Biochemist: The target is PurS, a subunit of phosphoribosylformylglycinamidine synthase from Petrotogaceae: MITEGEKIFNFEIKVKLKEGILDPQGNATLKVLKRLNFSVEEVRFGKSVNLKIKEENFEKAKQKAEQIAYEVLSNPVLEDYEIMELDEE

The starting nanobody, numbered sequentially along its chain, is: QVQLQESGGGLVQAGGSLRLSCAASGYTGTPSPMAWYRQAPGKEREFVAAILEIGNAKYADSVKGRFTISRDNAKNTVYLQMNSLKPEDTAVYYCAAHVWESRRSVEYWGQGTQVTVSS

In silico complex, binder last:
Amino acid sequence: MITEGEKIFNFEIKVKLKEGILDPQGNATLKVLKRLNFSVEEVRFGKSVNLKIKEENFEKAKQKAEQIAYEVLSNPVLEDYEIMELDEE
Amino acid sequence: QVQLQESGGGLVQAGGSLRLSCAASGYTGTPSPMAWYRQAPGKEREFVAAILEIGNAKYADSVKGRFTISRDNAKNTVYLQMNSLKPEDTAVYYCAAHVWESRRSVEYWGQGTQVTVSS
Repeated sequence: MITEGEKIFNFEIKVKLKEGILDPQGNATLKVLKRLNFSVEEVRFGKSVNLKIKEENFEKAKQKAEQIAYEVLSNPVLEDYEIMELDEE
Repeated sequence: QVQLQESGGGLVQAGGSLRLSCAASGYTGTPSPMAWYRQAPGKEREFVAAILEIGNAKYADSVKGRFTISRDNAKNTVYLQMNSLKPEDTAVYYCAAHVWESRRSVEYWGQGTQVTVSS
């Protein structure tokens, strides 16, 4: 176990519905926007999750971020995700 | 340049087995996750199975108990063992993998390999 060499790595994980998957909130929002006379053709919702991960190096931090995105934050049947390392603070 | 190459597809009788392989090249790290998707004629592409570098796997309900995903990290290769094949499994099977390019995880896809299951 390496505790003195550990650093904080920041990631953003964006999760979105796959193309073709129904988005009821997007559809409802589109109807409201059209009623208000905005020229909008499509609304699709997603979520952005920021993680601070404590690990000894970037390679292990990446592995943990991928595991969290894969196992916890997304459903591979319905959703895609992307991960980006962020600058600190 | 990162490339994914599928192999092992073919024609098989119902009840038979096939083993698909997908090798990632042009990348010095370990892709994770690596996954299989399939697309039958006239249907949307669907998730089949995925596996992390550390070995954790997920399966679509339609293939649980019949298909097994595995990987060889030294070769950056993922395998799909398909047993008890049914005509409904007929599809083009695609490999996908996430790799890191600088500060971003990027998804790559292979060109697909045809699996045809006859009755």

Structural biologist: All structures and changes in binding here are computed predictions, not experimental observations.

Biochemist: The first trial pairs I51D with I54L in the binder's CDR2. What happens?

Structural biologist: The pair is predicted to be neutral, so the start remains our baseline. Binder I51 only grazes target Y70, and aspartate finds no steady partner. Binder I54 rests against target Q67, whereas leucine just brushes Q63 and Q67. Binder P33 gains contact with target E66, while binder L52 loses target Q67.

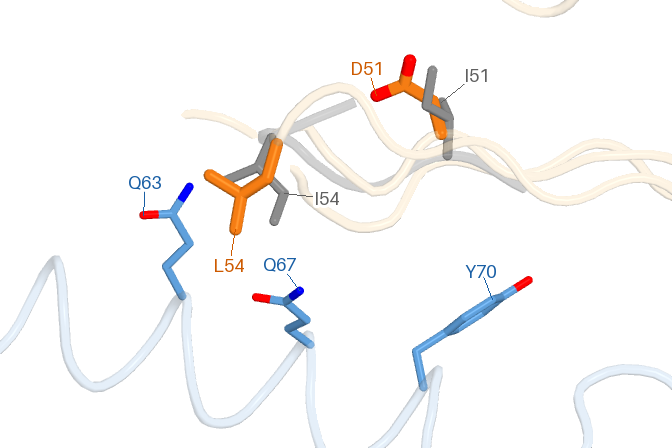
I51D and I54L near target Q63, Q67 and Y70, with old side chains gray, new ones orange and target residues blue. Dashes in these pictures mark polar contacts in a single prediction; the description keeps to bonds found in a majority of the models.

Biochemist: What about R103S, in CDR3?

Structural biologist: It comes out level in the prediction and is not kept. Serine preserves the backbone-to-backbone hydrogen bond with target E85, but loses arginine's other bond to that backbone and its salt bridge to target D87. Binder R104 also loses its bridge to target E82, suggesting these charge pairs add little.

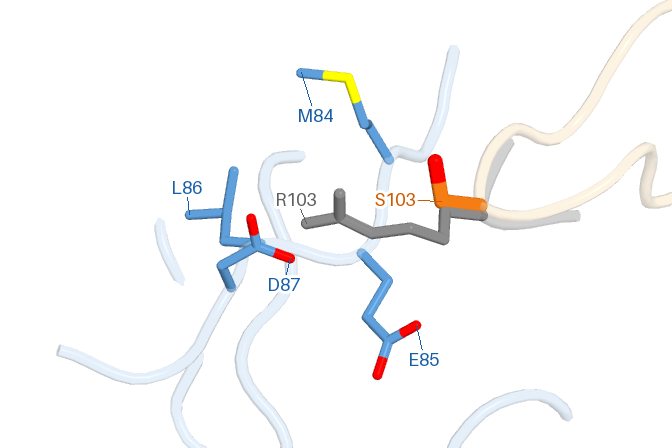
R103S beside target M84, E85, L86 and D87.

Biochemist: And A57I, in CDR2?

Structural biologist: The design is predicted to bind about as well, and the baseline stands. Alanine lightly touches target Y70, and the larger isoleucine makes no lasting contact, so its extra bulk seems to go unused.

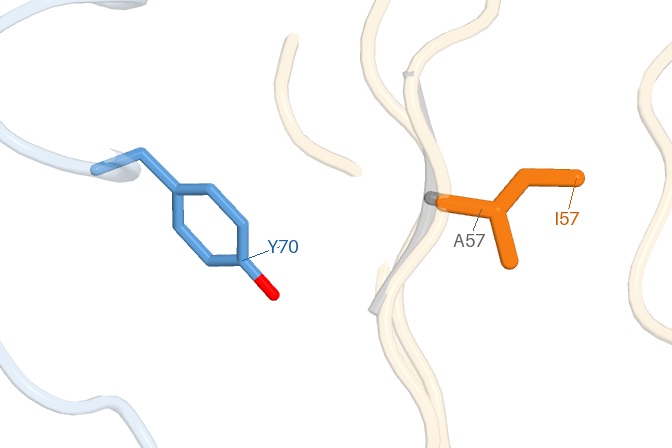
A57I near target Y70.

Biochemist: How does E53D fare in the same loop?

Structural biologist: The modelled interface improves greatly, making this the new baseline. Aspartate keeps glutamate's hydrogen bond to target Q63 and also nestles against that residue. Binder H98 gains a hydrogen bond to target E66. With the charge unchanged, the shorter side chain probably fits better against this target helix.

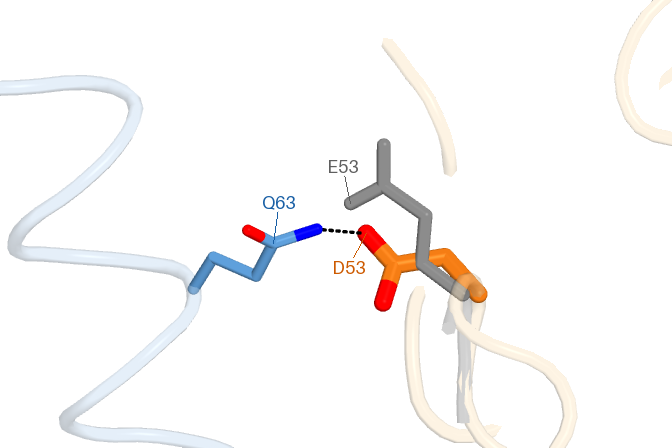
E53D beside target Q63.

Biochemist: What does L52V do next door?

Structural biologist: It is predicted to bind far worse, so leucine stays. Leucine spans Q67, Y70 and E71 on the target helix, but valine reaches only Y70. Binder D53 and I54 lose their packing against target Q63, and binder N56 its hydrogen bond to target E71. Leucine's shape may seat the whole loop.

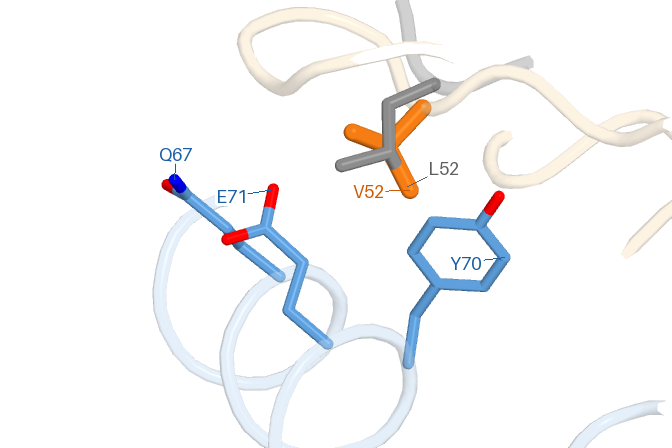
L52V with target Q67, Y70 and E71.

Biochemist: And S105T, in CDR3?

Structural biologist: That edit is predicted to be beneficial and joins the baseline. Threonine retains serine's hydrogen bonds to the backbone of target I83 and adds packing against it, plausibly because the extra methyl group suits this hydrophobic strand residue. Binder N56 gains a backbone hydrogen bond to target Y70, although binder L52, D53 and W100 each shed some packing.

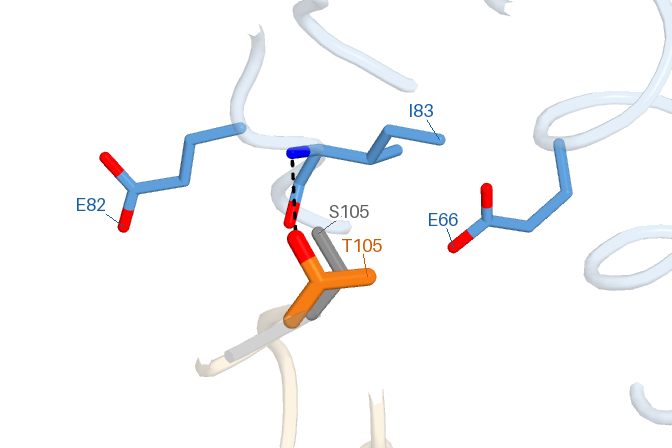
S105T with target E66, E82 and I83.

Biochemist: This trial combines S32N in CDR1 with H98K in CDR3. What is the result?

Structural biologist: The pair comes out ahead in the prediction, and both are carried forward. Where serine only skims target E66, asparagine lies against it and forms a hydrogen bond. Lysine keeps histidine's contact with target Y81 but trades the bond to E66 for one to Y81's backbone. Binder W100 gains a bond to target E66, while binder D53 sits near that like charge and binder I54 loses its helix packing. Neither edit can be credited alone.

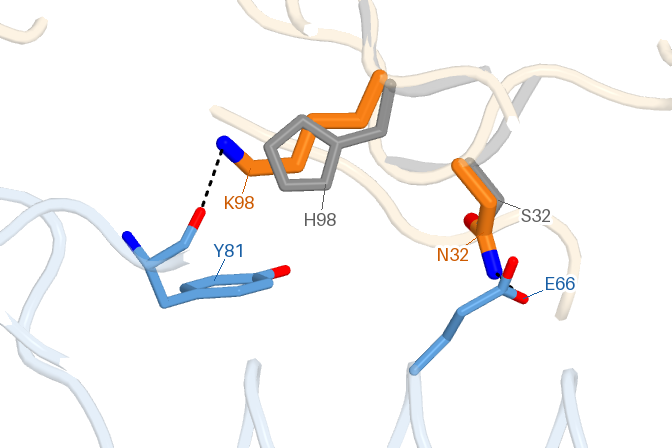
S32N and H98K with target E66 and Y81.

Biochemist: What comes of R103K?

Structural biologist: By the model, the design is about as likely to bind, so arginine stays. Lysine retains the backbone bond and packing with target E85 and the salt bridge to target D87. It lacks the bridge that arginine now makes to E85, apparently at little cost.

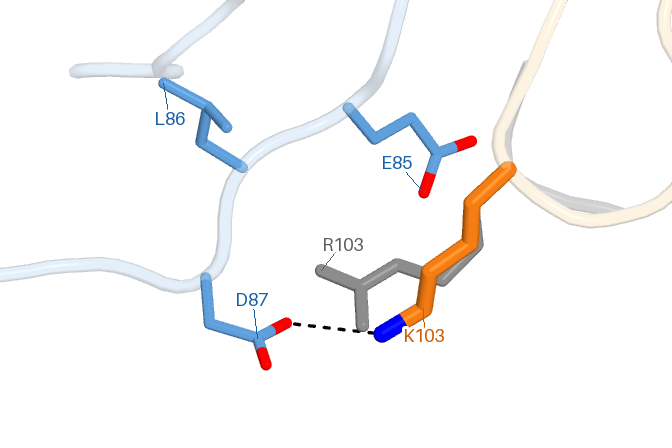
R103K beside target E85, L86 and D87.

Biochemist: Suppose I51T and R103S come together?

Structural biologist: They are predicted to be neutral, and neither is adopted. Threonine, like isoleucine, hardly meets target Y70. Serine gives up the packing against target E85 and the bridges to E85 and D87, and binder N32 and D53 lose some helix contacts. The backbone bond to target E85 survives in every variant at binder position 103, which may explain the tolerance.

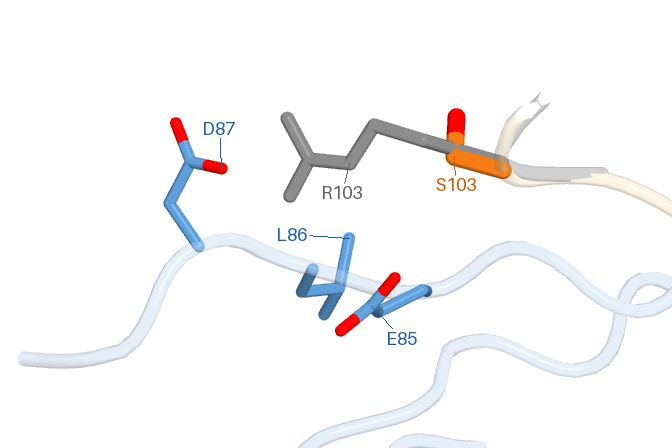
R103S with target E85, L86 and D87.

Biochemist: How about R104K?

Structural biologist: The prediction is a tie, leaving the baseline unchanged. Lysine reproduces arginine's salt bridge to target E82 and its contact with target M84, as one might expect from another long, positive side chain.

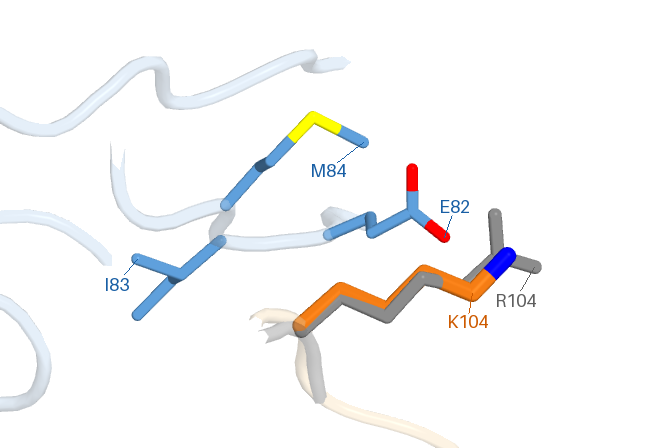
R104K alongside target E82, I83 and M84.

Biochemist: Back in CDR2, what does L52Y do?

Structural biologist: The modelled interface deteriorates sharply, and the edit is dropped. Tyrosine holds on to target Y70 but loses Q67. The backbones of binder A50 and K58 lose their hydrogen bonds to target Y70, and binder D53 its bond to target Q63. A new contact between binder E44 and target G20 does not compensate. With valine seemingly too short and tyrosine too bulky, this site appears to select for shape.

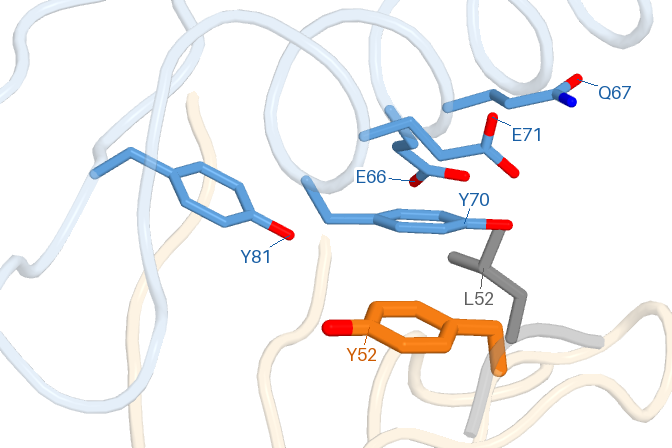
L52Y among target E66, Q67, Y70, E71 and Y81.

Biochemist: And A57P?

Structural biologist: Predicted binding is essentially unchanged, so alanine remains. Both residues only brush target Y70. Binder D53 loses its bond to target Q63 but also its proximity to negatively charged target E66, changes that might offset each other.

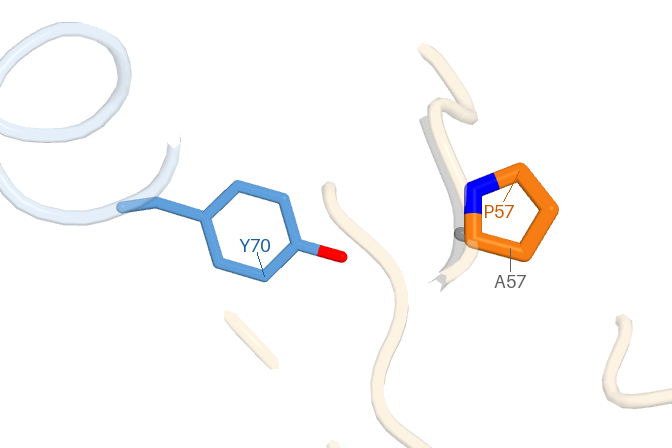
A57P near target Y70.

Biochemist: What happens with W100T and R104Y together in CDR3?

Structural biologist: The design is far less likely to bind, by the model, and both are discarded. Tryptophan lies against target F11, K62 and I83 and hydrogen-bonds to E66, whereas threonine offers only a bond to K62. Tyrosine keeps contact with target M84 but loses the bridge to E82, and binder R103 loses its bridge to target E85. Removing the large ring between helix and strand is the likelier cause, though this trial cannot separate the edits.

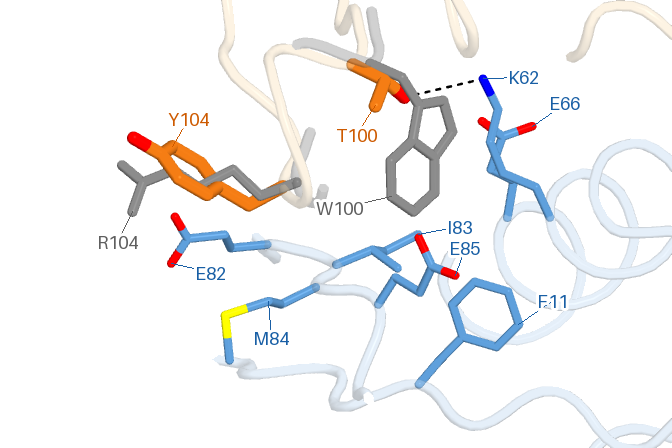
W100T and R104Y with target F11, K62, E66, E82, I83, M84 and E85.

Biochemist: Where does I51V land?

Structural biologist: It draws level in the prediction and is not retained. Valine makes the same glancing contact with target Y70 as isoleucine, consistent with a side chain that contributes little to the interface.

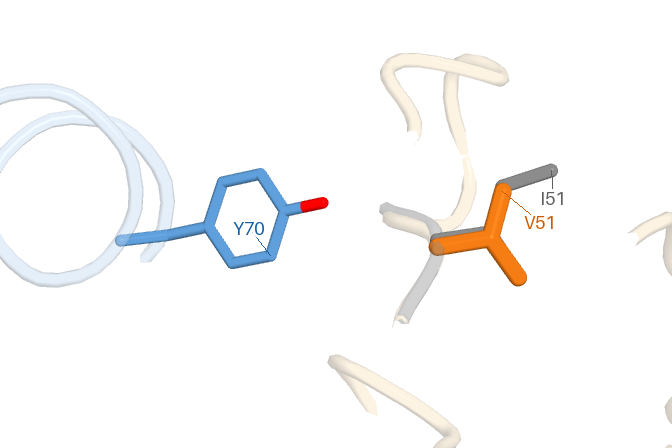
I51V near target Y70.

Biochemist: What about P33A, in CDR1?

Structural biologist: It is predicted to be strongly deleterious, so proline stays. Proline sits against target Y70, while alanine merely skims target E66 and Y81. Binder W100 loses its hydrogen bond to target E66. New packing by binder L52, K58 and W100 apparently cannot replace what the proline ring supplies.

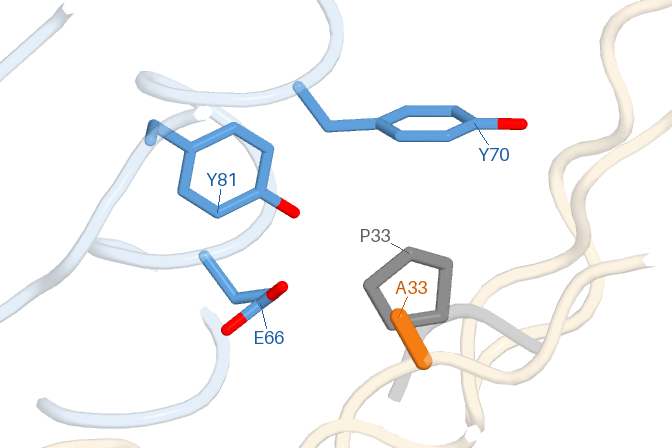
P33A with target E66, Y70 and Y81.

Biochemist: How does T105A compare with the baseline?

Structural biologist: It comes out far behind in the prediction and is set aside. Alanine keeps the backbone pairing with target I83 but loses threonine's additional hydrogen bond and packing there. Despite some new packing elsewhere, binder N32 lets go of target E66, and binder Y37 of target K18. Taken with serine's result, this suggests that both the hydroxyl and the methyl matter.

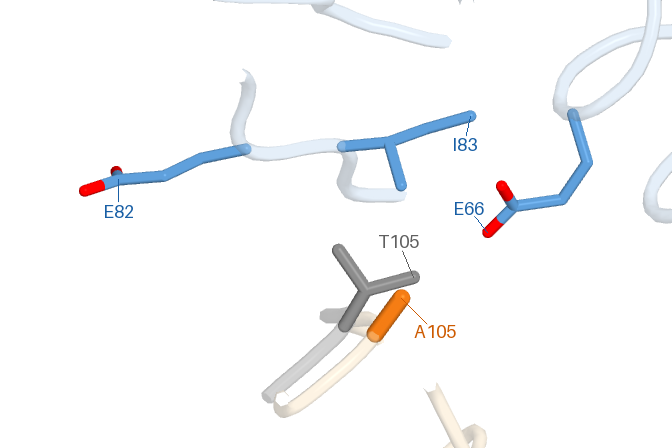
T105A with target E66, E82 and I83.

Biochemist: And P33I?

Structural biologist: That design is predicted to bind much worse, and the baseline holds. Isoleucine still lies against target Y70, so that contact alone does not explain the result. Binder D53 loses its hydrogen bond to target Q63 and, as with alanine, binder W100 loses its bond to target E66. Proline's compact, rigid ring may help arrange the neighbouring loops.

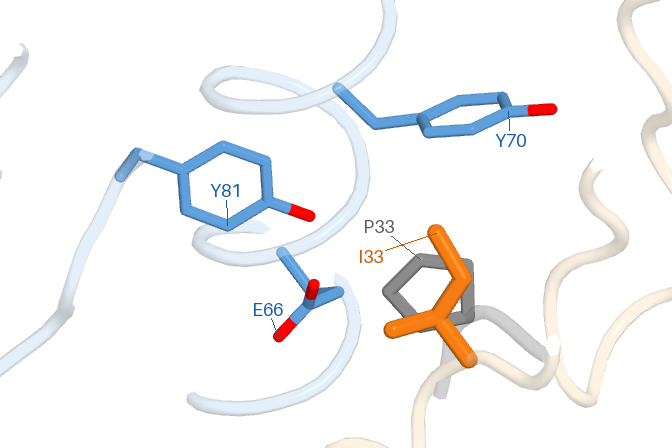
P33I with target E66, Y70 and Y81.

Biochemist: What does K58L do in CDR2?

Structural biologist: The modelled interface deteriorates, so lysine is kept. Leucine preserves the bond from its own backbone to target Y70 and the contact with target P76. It loses lysine's packing against Y70 and, lacking an amino group, the bond to Y70's backbone, which probably contributes to the decline. Binder N32 and W100 also lose their bonds to target E66, though binder D53 and I54 gain helix packing.

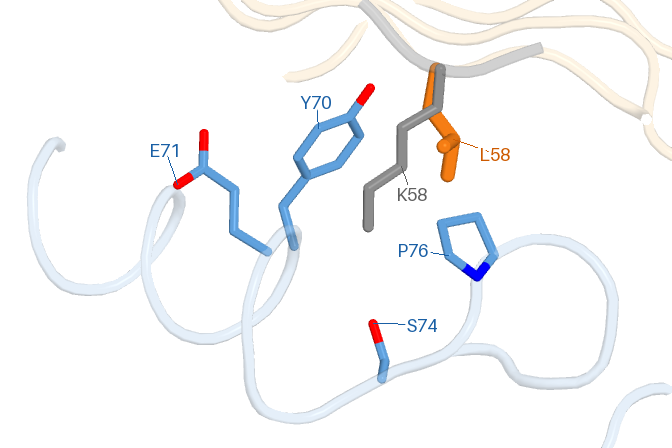
K58L with target Y70, E71, S74 and P76.

Biochemist: Which design is best overall?

Structural biologist: The one carrying S32N, E53D, H98K and S105T, which is predicted to bind far better than the start: QVQLQESGGGLVQAGGSLRLSCAASGYTGTPNPMAWYRQAPGKEREFVAAILDIGNAKYADSVKGRFTISRDNAKNTVYLQMNSLKPEDTAVYYCAAKVWESRRTVEYWGQGTQVTVSS

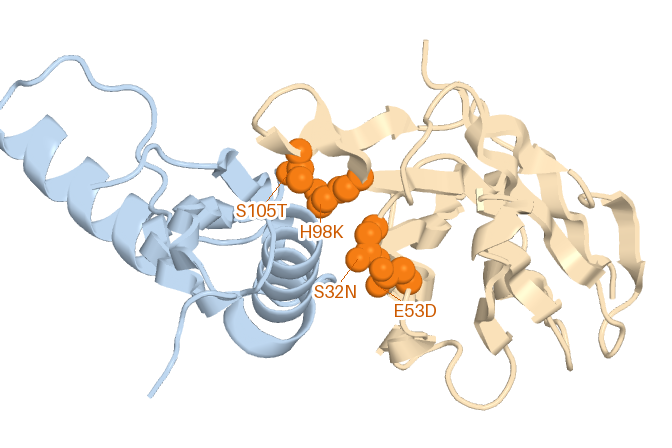
The whole final complex, with the target pale blue, the binder pale orange and side chains that differ from the start as orange spheres.

Biochemist: So what does this target want from a binder?

Structural biologist: The predictions favor a close fit around target Y70, supplied by proline at binder position 33, leucine at 52 and lysine at 58. They also favor the short aspartate at binder position 53, facing target Q63. Along the target strand, they favor backbone pairing from CDR3, with threonine at 105 offering both a hydrogen bond and packing to target I83. Binder N32 and K98 are favored as a pair. Tryptophan at 100 appears to link the target's helix and strand, though its only replacement comes alongside another edit.

Binder positions 51, 57 and 103 tolerate the replacements tried, and 104 accepts either arginine or lysine. The changes to avoid, by the model, are shrinking or enlarging binder L52, replacing P33, removing the polar groups of K58 or T105, and giving up W100 and R104 together.